User: The target is thioredoxin, a small redox protein, with this sequence: MSIVKVFDSNFDSEVIKSNKIVLVDFGAPWCGPCRMIAPIIGEIAEEYKHVIKVVKVNTDSNADVAAEYNIRSIPTLMIFKKGVQVDSVVGAVPRSTLLNTLSKYI

My starting design is an 87-residue minibinder: GKMEEIKKVLKKELDEILKEKGLKPSSDDVYNDIAEWFNYFMEKGYAEEKAKESLGYAIISEIGIELSKEEIDKIFNALYKIYKKLQ

Predicted starting complex, target first:
């Protein structure tokens, strides 16, 4: 299972305390652009599974985490390294743009 | 190459629509990203209506403007024509 659903209650353990680079996909089921990038995120999760952990946060049902990281639009992809947000990508960007961003931290 | 021709057609069509709305052309990376999305939809075999809907999402994501169905159709049809020509 390549993508882990994460909630307010376990964001710390799943993302902050992870020993891998964590790519966090902030989105919602109603969001067309979120559904559009989902296949790309899945491909990356499988391809880079030994070096990155990919998680999904539904901002509708996890308002505390969404507020903490000031999520103002979805999808938003955030990169965490050693428990710290090191980068973010806002919007439904294509694979090449996402990989260019990720490559800075792998 | 194929991607450069797709980008060229995209830029022509989208810039025309933006001009009609009183808006300036976008940056080069915007056209690169949208062209890449279009090629992805074609390579994955998206049905025409799904590809048009997805193209609309890509445009909203890049420039923050929701185009009409007619505007999306115009862009998609032009891109599809050049895509098929370059096969």
């Amino acid at each position: 299972m390549s993508i882990v659903k994460v909630f307010d209650s376990n964001f710390d353990s799943e993302v902050i305390k992870s020993n891998k680079i964590v790519l966090v996909d902030f989105g919602a089921p109603w969001c067309g652009p979120c559904r559009m990038i989902a296949p790309i995120i899945g491909e990356i999760a499988e391809e880079y599974k030994h070096v990155i952990k990919v998680v999904k946060v539904n901002t509708d049902s996890n308002a505390d985490v969404a507020a903490e990281y000031n999520i103002r639009s979805i999808p938003t992809l955030m990169i965490f390294k050693k428990g710290v947000q090191v980068d973010s990508v806002v919007g439904a960007v294509p694979r090449s743009t996402l990989l260019n961003t990720l490559s800075k931290y792998i | 190459g194929k991607m450069e021709e797709i980008k060229k057609v995209l830029k022509k069509e989208l810039d025309e629509i933006l001009k009609e709305k009183g808006l300036k052309p976008s940056s080069d990376d915007v056209y690169n990203d949208i062209a890449e999305w279009f090629n992805y939809f074609m390579e994955k075999g998206y049905a025409e209506e799904k590809a048009k809907e997805s193209l609309g999402y890509a445009i909203i994501s890049e420039i923050g403007i929701e185009l009409s169905k007619e505007e999306i159709d115009k862009i998609f049809n032009a891109l599809y024509k050049i895509y098929k020509k370059l096969q």

Where does it sit on the target?

Expert: Its second and third helices cover a site formed by the target's helical stretch from Gly32 to Glu43, the loop from Gly91 to Pro94, and the start of the following helix. All structures and binding outcomes here are computed predictions, not measurements.

User: Each replacement is in the binder, and each variant is compared with the parent, the best design so far. Tyr57, in helix 3, rests on the target's Gly32, Pro33 and Met36. Is the effect of glutamate in place of Tyr57 on predicted affinity positive, negative, or null?

Expert: Negative, and the variant has no reliable placement. A charged side chain is probably a poor substitute for a ring on this nonpolar patch.

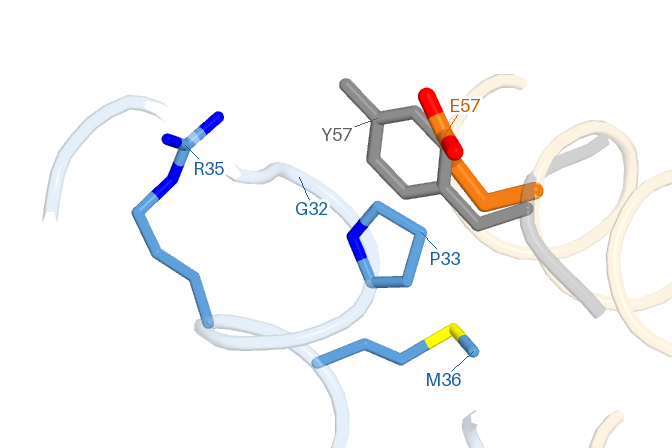
Glutamate (orange) in place of Tyr57 (gray), with the target's Gly32, Pro33, Arg35 and Met36 in blue. Here and below, any dashes link polar atoms that lie close in one sampled model; some don't hold up in repeat predictions, and the text doesn't count them.

User: Lys44, in helix 2, grazes the target's Glu43. Verdict on glutamate in its place?

Expert: Detrimental to predicted binding. The bound arrangement is uncertain, but repulsion between the neighboring glutamates is a plausible cause.

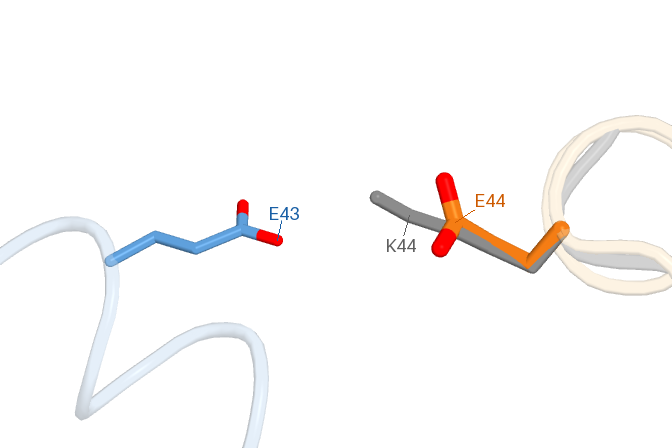
Glutamate in place of Lys44, laid onto the parent's pose, with target Glu43.

User: Ser54, in helix 3, only just reaches the target's Met36. Does tyrosine in place of Ser54 tend to improve or spoil binding?

Expert: It is predicted to improve it greatly, and this variant becomes the parent. Tyr54 lies against Met36, probably burying nonpolar surface that serine leaves exposed. Elsewhere, binder Tyr40 gains a hydrogen bond to target Glu43, while binder Ser61 loses its packing against target Ala92.

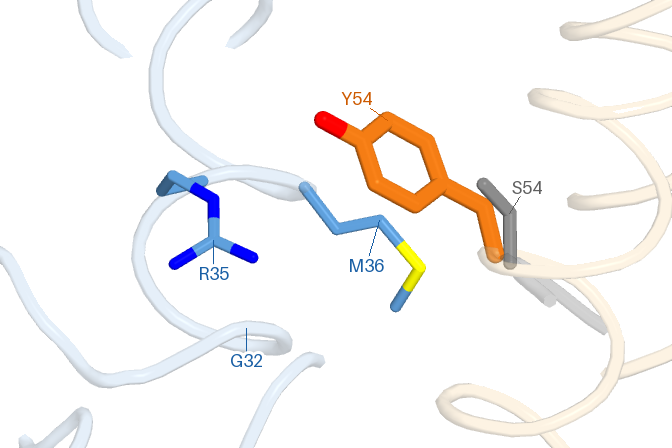
Tyrosine in place of Ser54, with target Gly32, Arg35 and Met36.

User: Ser61, in helix 3, still hydrogen-bonds to the backbone of target Ala92. Would leucine in its place give me a better binder?

Expert: No, a far worse one is predicted. Leucine touches target Pro33 and Ala92 but cannot form that bond. Binder Trp37 also loses its bond to the Ala92 backbone, though Tyr40 gains packing against target Glu43. Added contact apparently cannot make up for leaving backbone groups without partners.

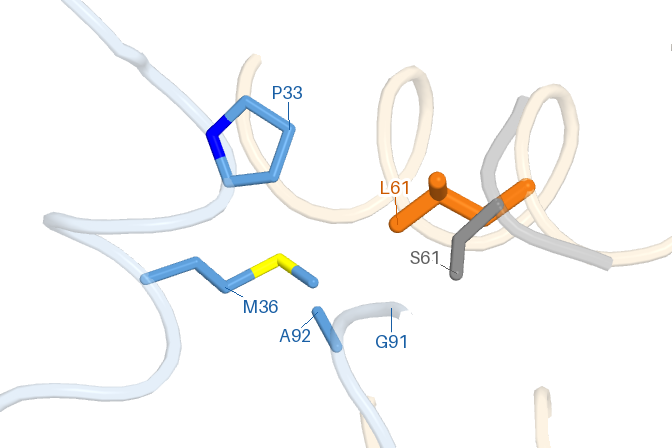
Leucine in place of Ser61, with target Pro33, Met36, Gly91 and Ala92.

User: Tyr40, in helix 2, covers target Ile40 and hydrogen-bonds to Glu43. What consequence does glutamine in place of Tyr40 have?

Expert: Predicted binding becomes much weaker, with no convincing complex. Glutamine can form hydrogen bonds too, so the ring's cover over Ile40 is likely the greater loss.

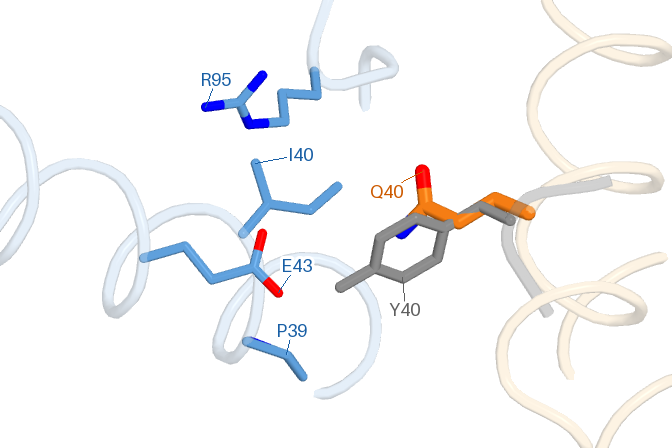
Glutamine in place of Tyr40, with target Pro39, Ile40, Glu43 and Arg95.

User: Asp29 in helix 2 and Ala47 in a loop make no lasting contact with the target. What is the net effect of lysine in place of Asp29 and proline in place of Ala47?

Expert: A net gain in predicted binding, and both are carried forward. Neither new residue touches the target consistently, so the contacts don't explain the gain, and neither can be credited alone.

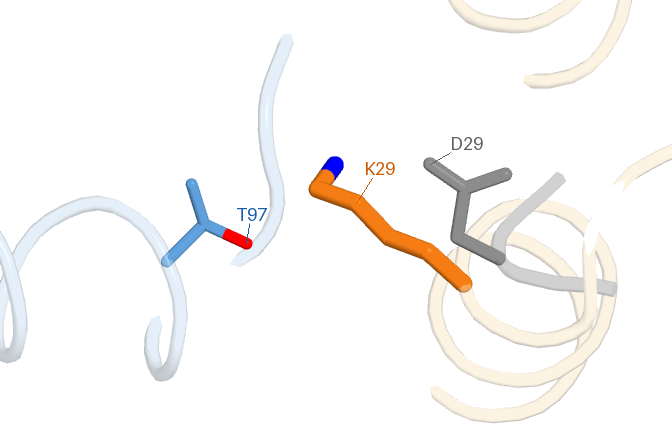
Lysine in place of Asp29, with target Thr97.

User: Trp37, in helix 2, nestles among the target's Met36, Ile37, Ile40, Val93 and Pro94 and bonds to the Ala92 backbone. Glu53, in helix 3, brushes target Arg35. Is the effect of valine in place of Trp37 with glutamine in place of Glu53 positive, negative, or null?

Expert: Strongly negative in the prediction, which cannot settle on a placement. Valine would leave much of the tryptophan's space empty, although Gln53 may share the blame.

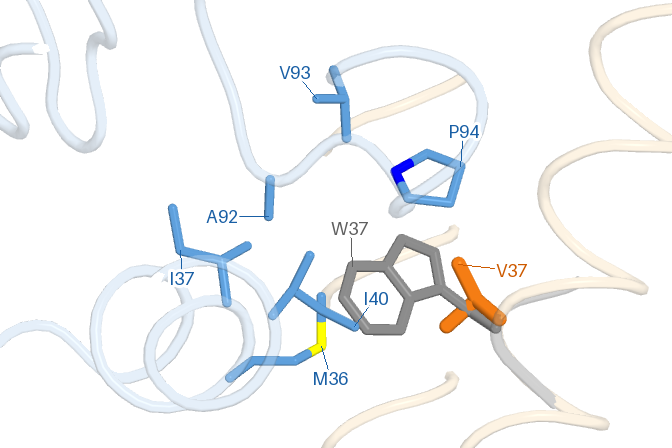
Valine in place of Trp37, laid onto the parent's pose, with target Met36, Ile37, Ile40 and Ala92 to Pro94.

User: Verdict on isoleucine in place of Trp37 alone, at that same spot?

Expert: Highly detrimental to modelled binding. Isoleucine reaches only target Met36 and Pro94, and the backbone bond is gone. Being hydrophobic seems insufficient without the indole's breadth and its NH donor.

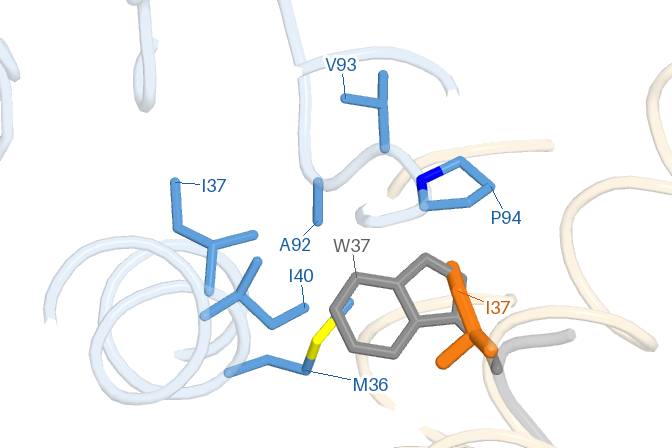
Isoleucine in place of Trp37, with target Met36, Ile37, Ile40 and Ala92 to Pro94.

User: Tyr54 lies against target Met36. Does phenylalanine in its place tend to improve or spoil binding?

Expert: It seems to do neither in the prediction, so the parent keeps tyrosine. Phenylalanine still meets Met36, as binder Ala58 now does too, which suggests the hydroxyl is dispensable.

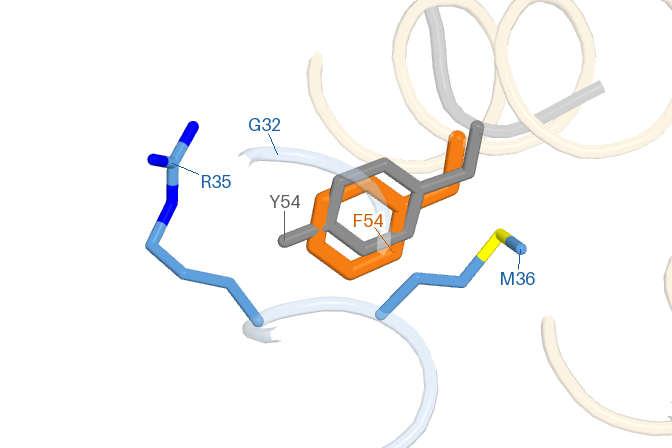
Phenylalanine in place of Tyr54, with target Gly32, Arg35 and Met36.

User: Would leucine in place of Tyr54, against the same methionine, give me a better binder?

Expert: No, a much worse one is expected. Leu54 and binder Ala58 both touch Met36, just as in the phenylalanine variant, so the contacts alone don't explain the difference. A flat aromatic face may fit the methionine better than a branched chain does.

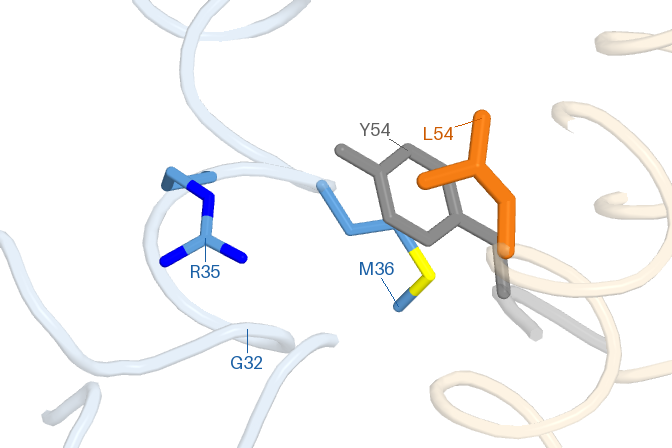
Leucine in place of Tyr54, with target Gly32, Arg35 and Met36.

User: Glu62, in helix 3, skims target Pro94. What consequence does leucine in place of Glu62 have?

Expert: Predicted binding becomes stronger, and Leu62 joins the parent. It settles on the target's Gly91, Ala92 and Val93, where a nonpolar chain is probably easier to bury than a carboxylate. Binder Trp37 adds packing against target Ala92, Tyr57 bonds to target Arg35, and Ala58 meets target Met36, while Tyr40 loses its bond to target Glu43.

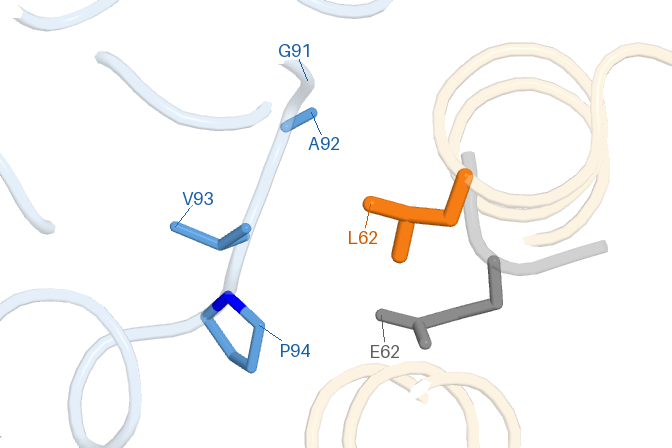
Leucine in place of Glu62, with target Gly91, Ala92, Val93 and Pro94.

User: Trp37 spans the target's helix and loop, and Ala58, in helix 3, touches target Met36. What is the net effect of valine in place of Trp37 with isoleucine in place of Ala58?

Expert: A large net loss in predicted binding, with no dependable pose. Extra bulk at position 58 apparently fails to make up for the missing indole, and might itself crowd Met36.

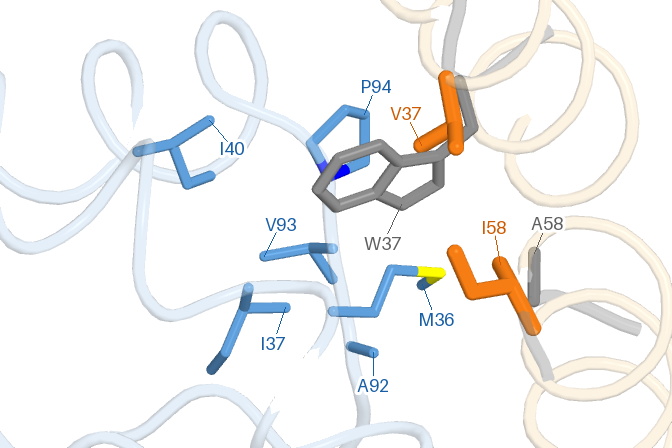
Valine in place of Trp37 and isoleucine in place of Ala58, laid onto the parent's pose, with target Met36, Ile37, Ile40 and Ala92 to Pro94.

User: In this parent, Lys44 forms a salt bridge with target Glu43. Is the effect of tyrosine in its place positive, negative, or null?

Expert: Strongly negative for computed affinity, and the placement is uncertain. Tyrosine and glutamate both remove the positive charge and both fare worse, suggesting that the charge pairing matters.

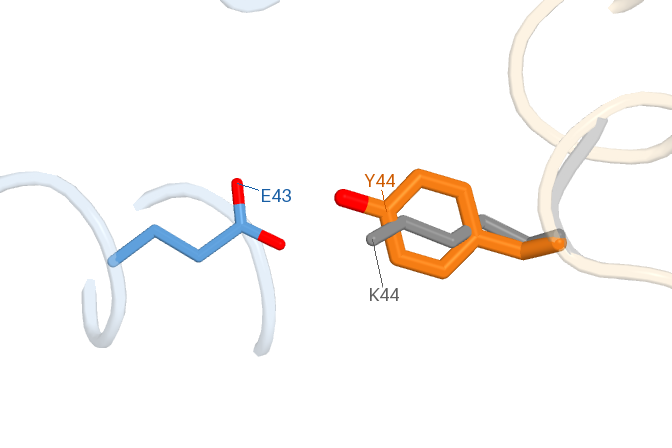
Tyrosine in place of Lys44, laid onto the parent's pose, with target Glu43.

User: Glu36, in helix 2, touches target Pro94 and Ser96, bonding to the serine's side chain and backbone. Its neighbor Trp37 bonds to target Ala92. Verdict on threonine in place of Glu36 with phenylalanine in place of Trp37?

Expert: Very detrimental, by prediction. Phenylalanine keeps the tryptophan's packing partners but lacks its bond, and threonine retains only Pro94. Binder Leu62 comes away from the target loop, though Tyr40 regains its bond to target Glu43. The lost bonds to Ala92 and Ser96 probably matter, but the replacements' effects cannot be separated.

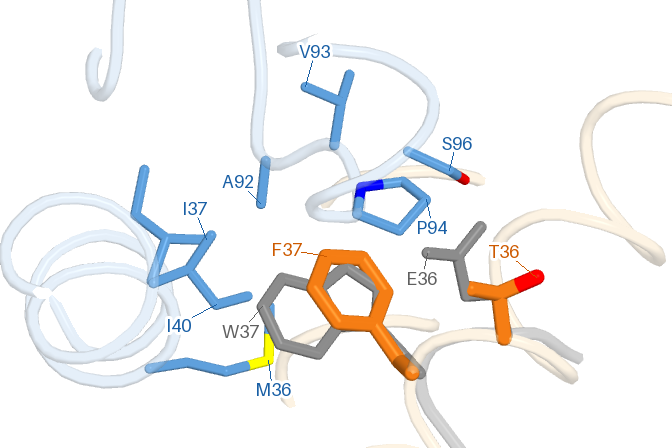
Threonine in place of Glu36 and phenylalanine in place of Trp37, with target residues including Met36, Ala92, Pro94 and Ser96.

User: Does lysine in place of Tyr54, the ring on target Met36, tend to improve or spoil binding?

Expert: It is predicted to spoil it badly. Lysine still reaches Met36, but binder Tyr57 loses its bond to target Arg35. The missing ring may again be responsible, perhaps compounded by a positive charge near that arginine.

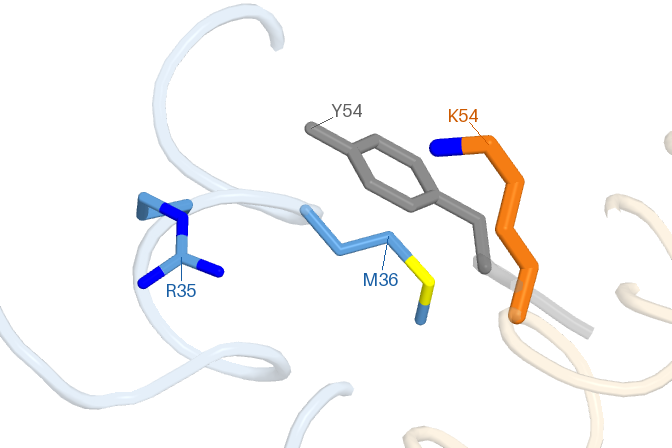
Lysine in place of Tyr54, with target Arg35 and Met36.

User: Glu36 bonds to target Ser96, while Tyr57 covers target Gly32, Pro33 and Met36 and bonds to Arg35. Would glutamine in place of Glu36 with tryptophan in place of Tyr57 give me a better binder?

Expert: No, a worse one is predicted. Tryptophan covers the same residues without the Arg35 bond, glutamine touches only target Pro94, and binder Leu62 loses target Val93. Lost polar contacts at either position could account for the decline.

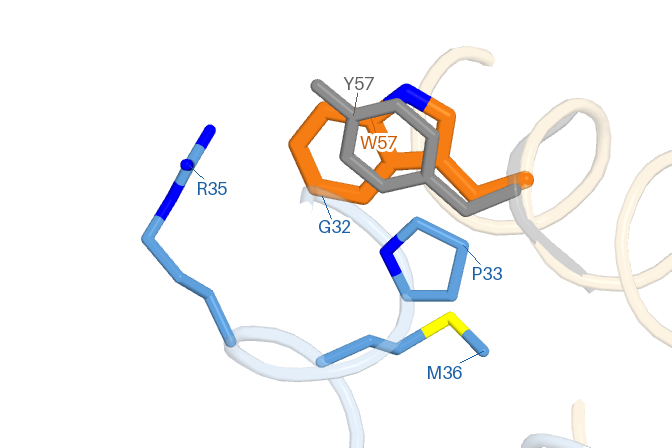
Tryptophan in place of Tyr57, with target Gly32, Pro33, Arg35 and Met36.

User: Ser61 now touches target Pro33 as well as bonding to the Ala92 backbone. What consequence does glutamate in its place have?

Expert: Modelled binding becomes far weaker. Glutamate contacts Pro33 and Ala92 without that bond. Binder Leu62 loses target Gly91 and Ala92, and Tyr57 its bond to target Arg35, though Tyr40 bonds to target Glu43. Taken with the leucine result, this suggests a tight spot suited to a small hydroxyl side chain.

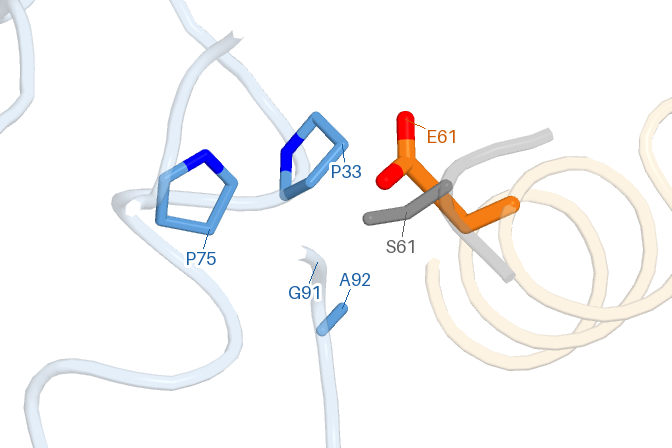
Glutamate in place of Ser61, with target Pro33, Pro75, Gly91 and Ala92.

User: Asp33, in helix 2, touches target Pro94 and hydrogen-bonds to Thr97, while Leu62 lies along target Gly91 to Val93. What is the net effect of asparagine in place of Asp33 with tyrosine in place of Leu62?

Expert: A large net loss in predicted binding, with no trustworthy structure to inspect. Asparagine may be a weaker partner for Thr97, tyrosine may be too bulky for the loop, or both.

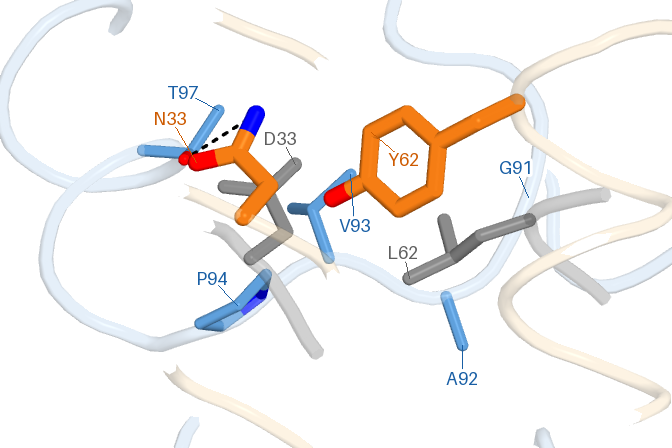
Asparagine in place of Asp33 and tyrosine in place of Leu62, with target Gly91 to Pro94 and Thr97.

User: With Leu62 in the parent, Trp37 touches target Met36, Ile37, Ile40 and Ala92 to Pro94, and keeps its backbone bond. Is the effect of isoleucine in place of Trp37 here positive, negative, or null?

Expert: Negative for predicted affinity, though less so than on the earlier parent. Isoleucine holds only Met36, Val93 and Pro94, with no bond. Binder Asp33 loses its bond to target Thr97, Ala58 loses target Met36, and Leu62 loses target Gly91. In exchange, binder Tyr40 bonds to target Glu43 and Phe41 reaches target Pro39. The interface seems to shift around the smaller residue without fully compensating.

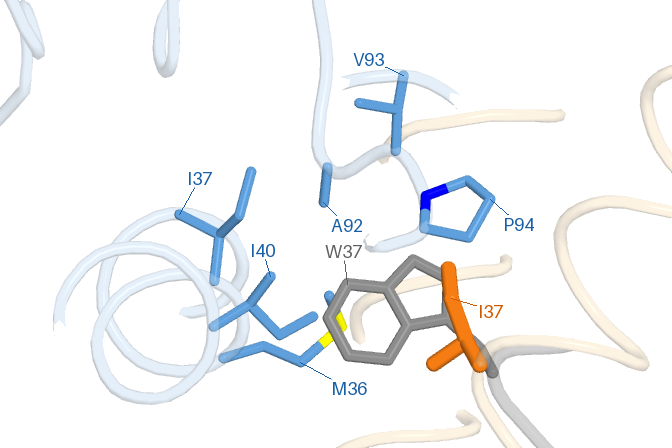
Isoleucine in place of Trp37, with target Met36, Ile37, Ile40 and Ala92 to Pro94.

User: Which design comes out best overall?

Expert: The one with lysine in place of Asp29, proline in place of Ala47, tyrosine in place of Ser54 and leucine in place of Glu62. It has a confidently modelled interface and is predicted to bind far better than the start.

Its sequence is: GKMEEIKKVLKKELDEILKEKGLKPSSDKVYNDIAEWFNYFMEKGYPEEKAKEYLGYAIISLIGIELSKEEIDKIFNALYKIYKKLQ

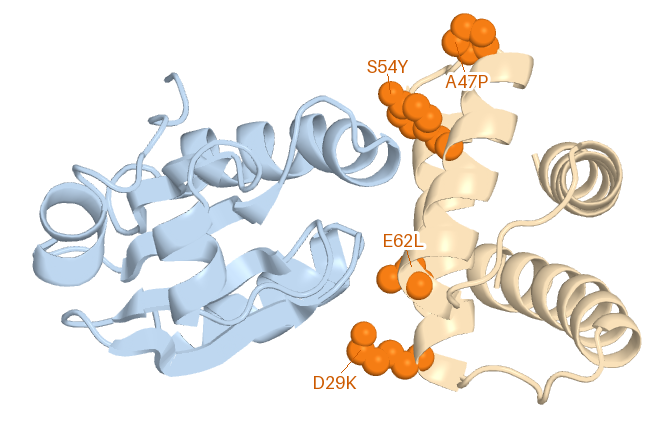
The final complex, with the target pale blue, the binder pale orange and side chains that differ from the start as orange spheres.

User: What does this target want from a binder?

Expert: The predictions favor an aromatic core around the target's Met36. Binder Trp37 is central, bridging the target's helix and loop while bonding to the Ala92 backbone. Around it, they favor tyrosine or phenylalanine at binder position 54, Tyr57 over target Gly32 and Pro33, Tyr40 over target Ile40, and Leu62 along the target loop. Binder Phe41 and Ala58 complete the cover of Met36.

They also favor well-matched polar partners: a small serine at binder position 61 for the Ala92 backbone, and Lys44 opposite target Glu43. Binder Asp33 and Glu36, which bond to target Thr97 and Ser96 respectively, look worth keeping, though neither is varied alone. Binder Lys29 and Pro47 help as a pair, for reasons the contacts don't reveal.

The changes to avoid, on these predictions, are shrinking Trp37, trading the interface rings for nonaromatic chains, enlarging Ser61 and removing the positive charge at position 44.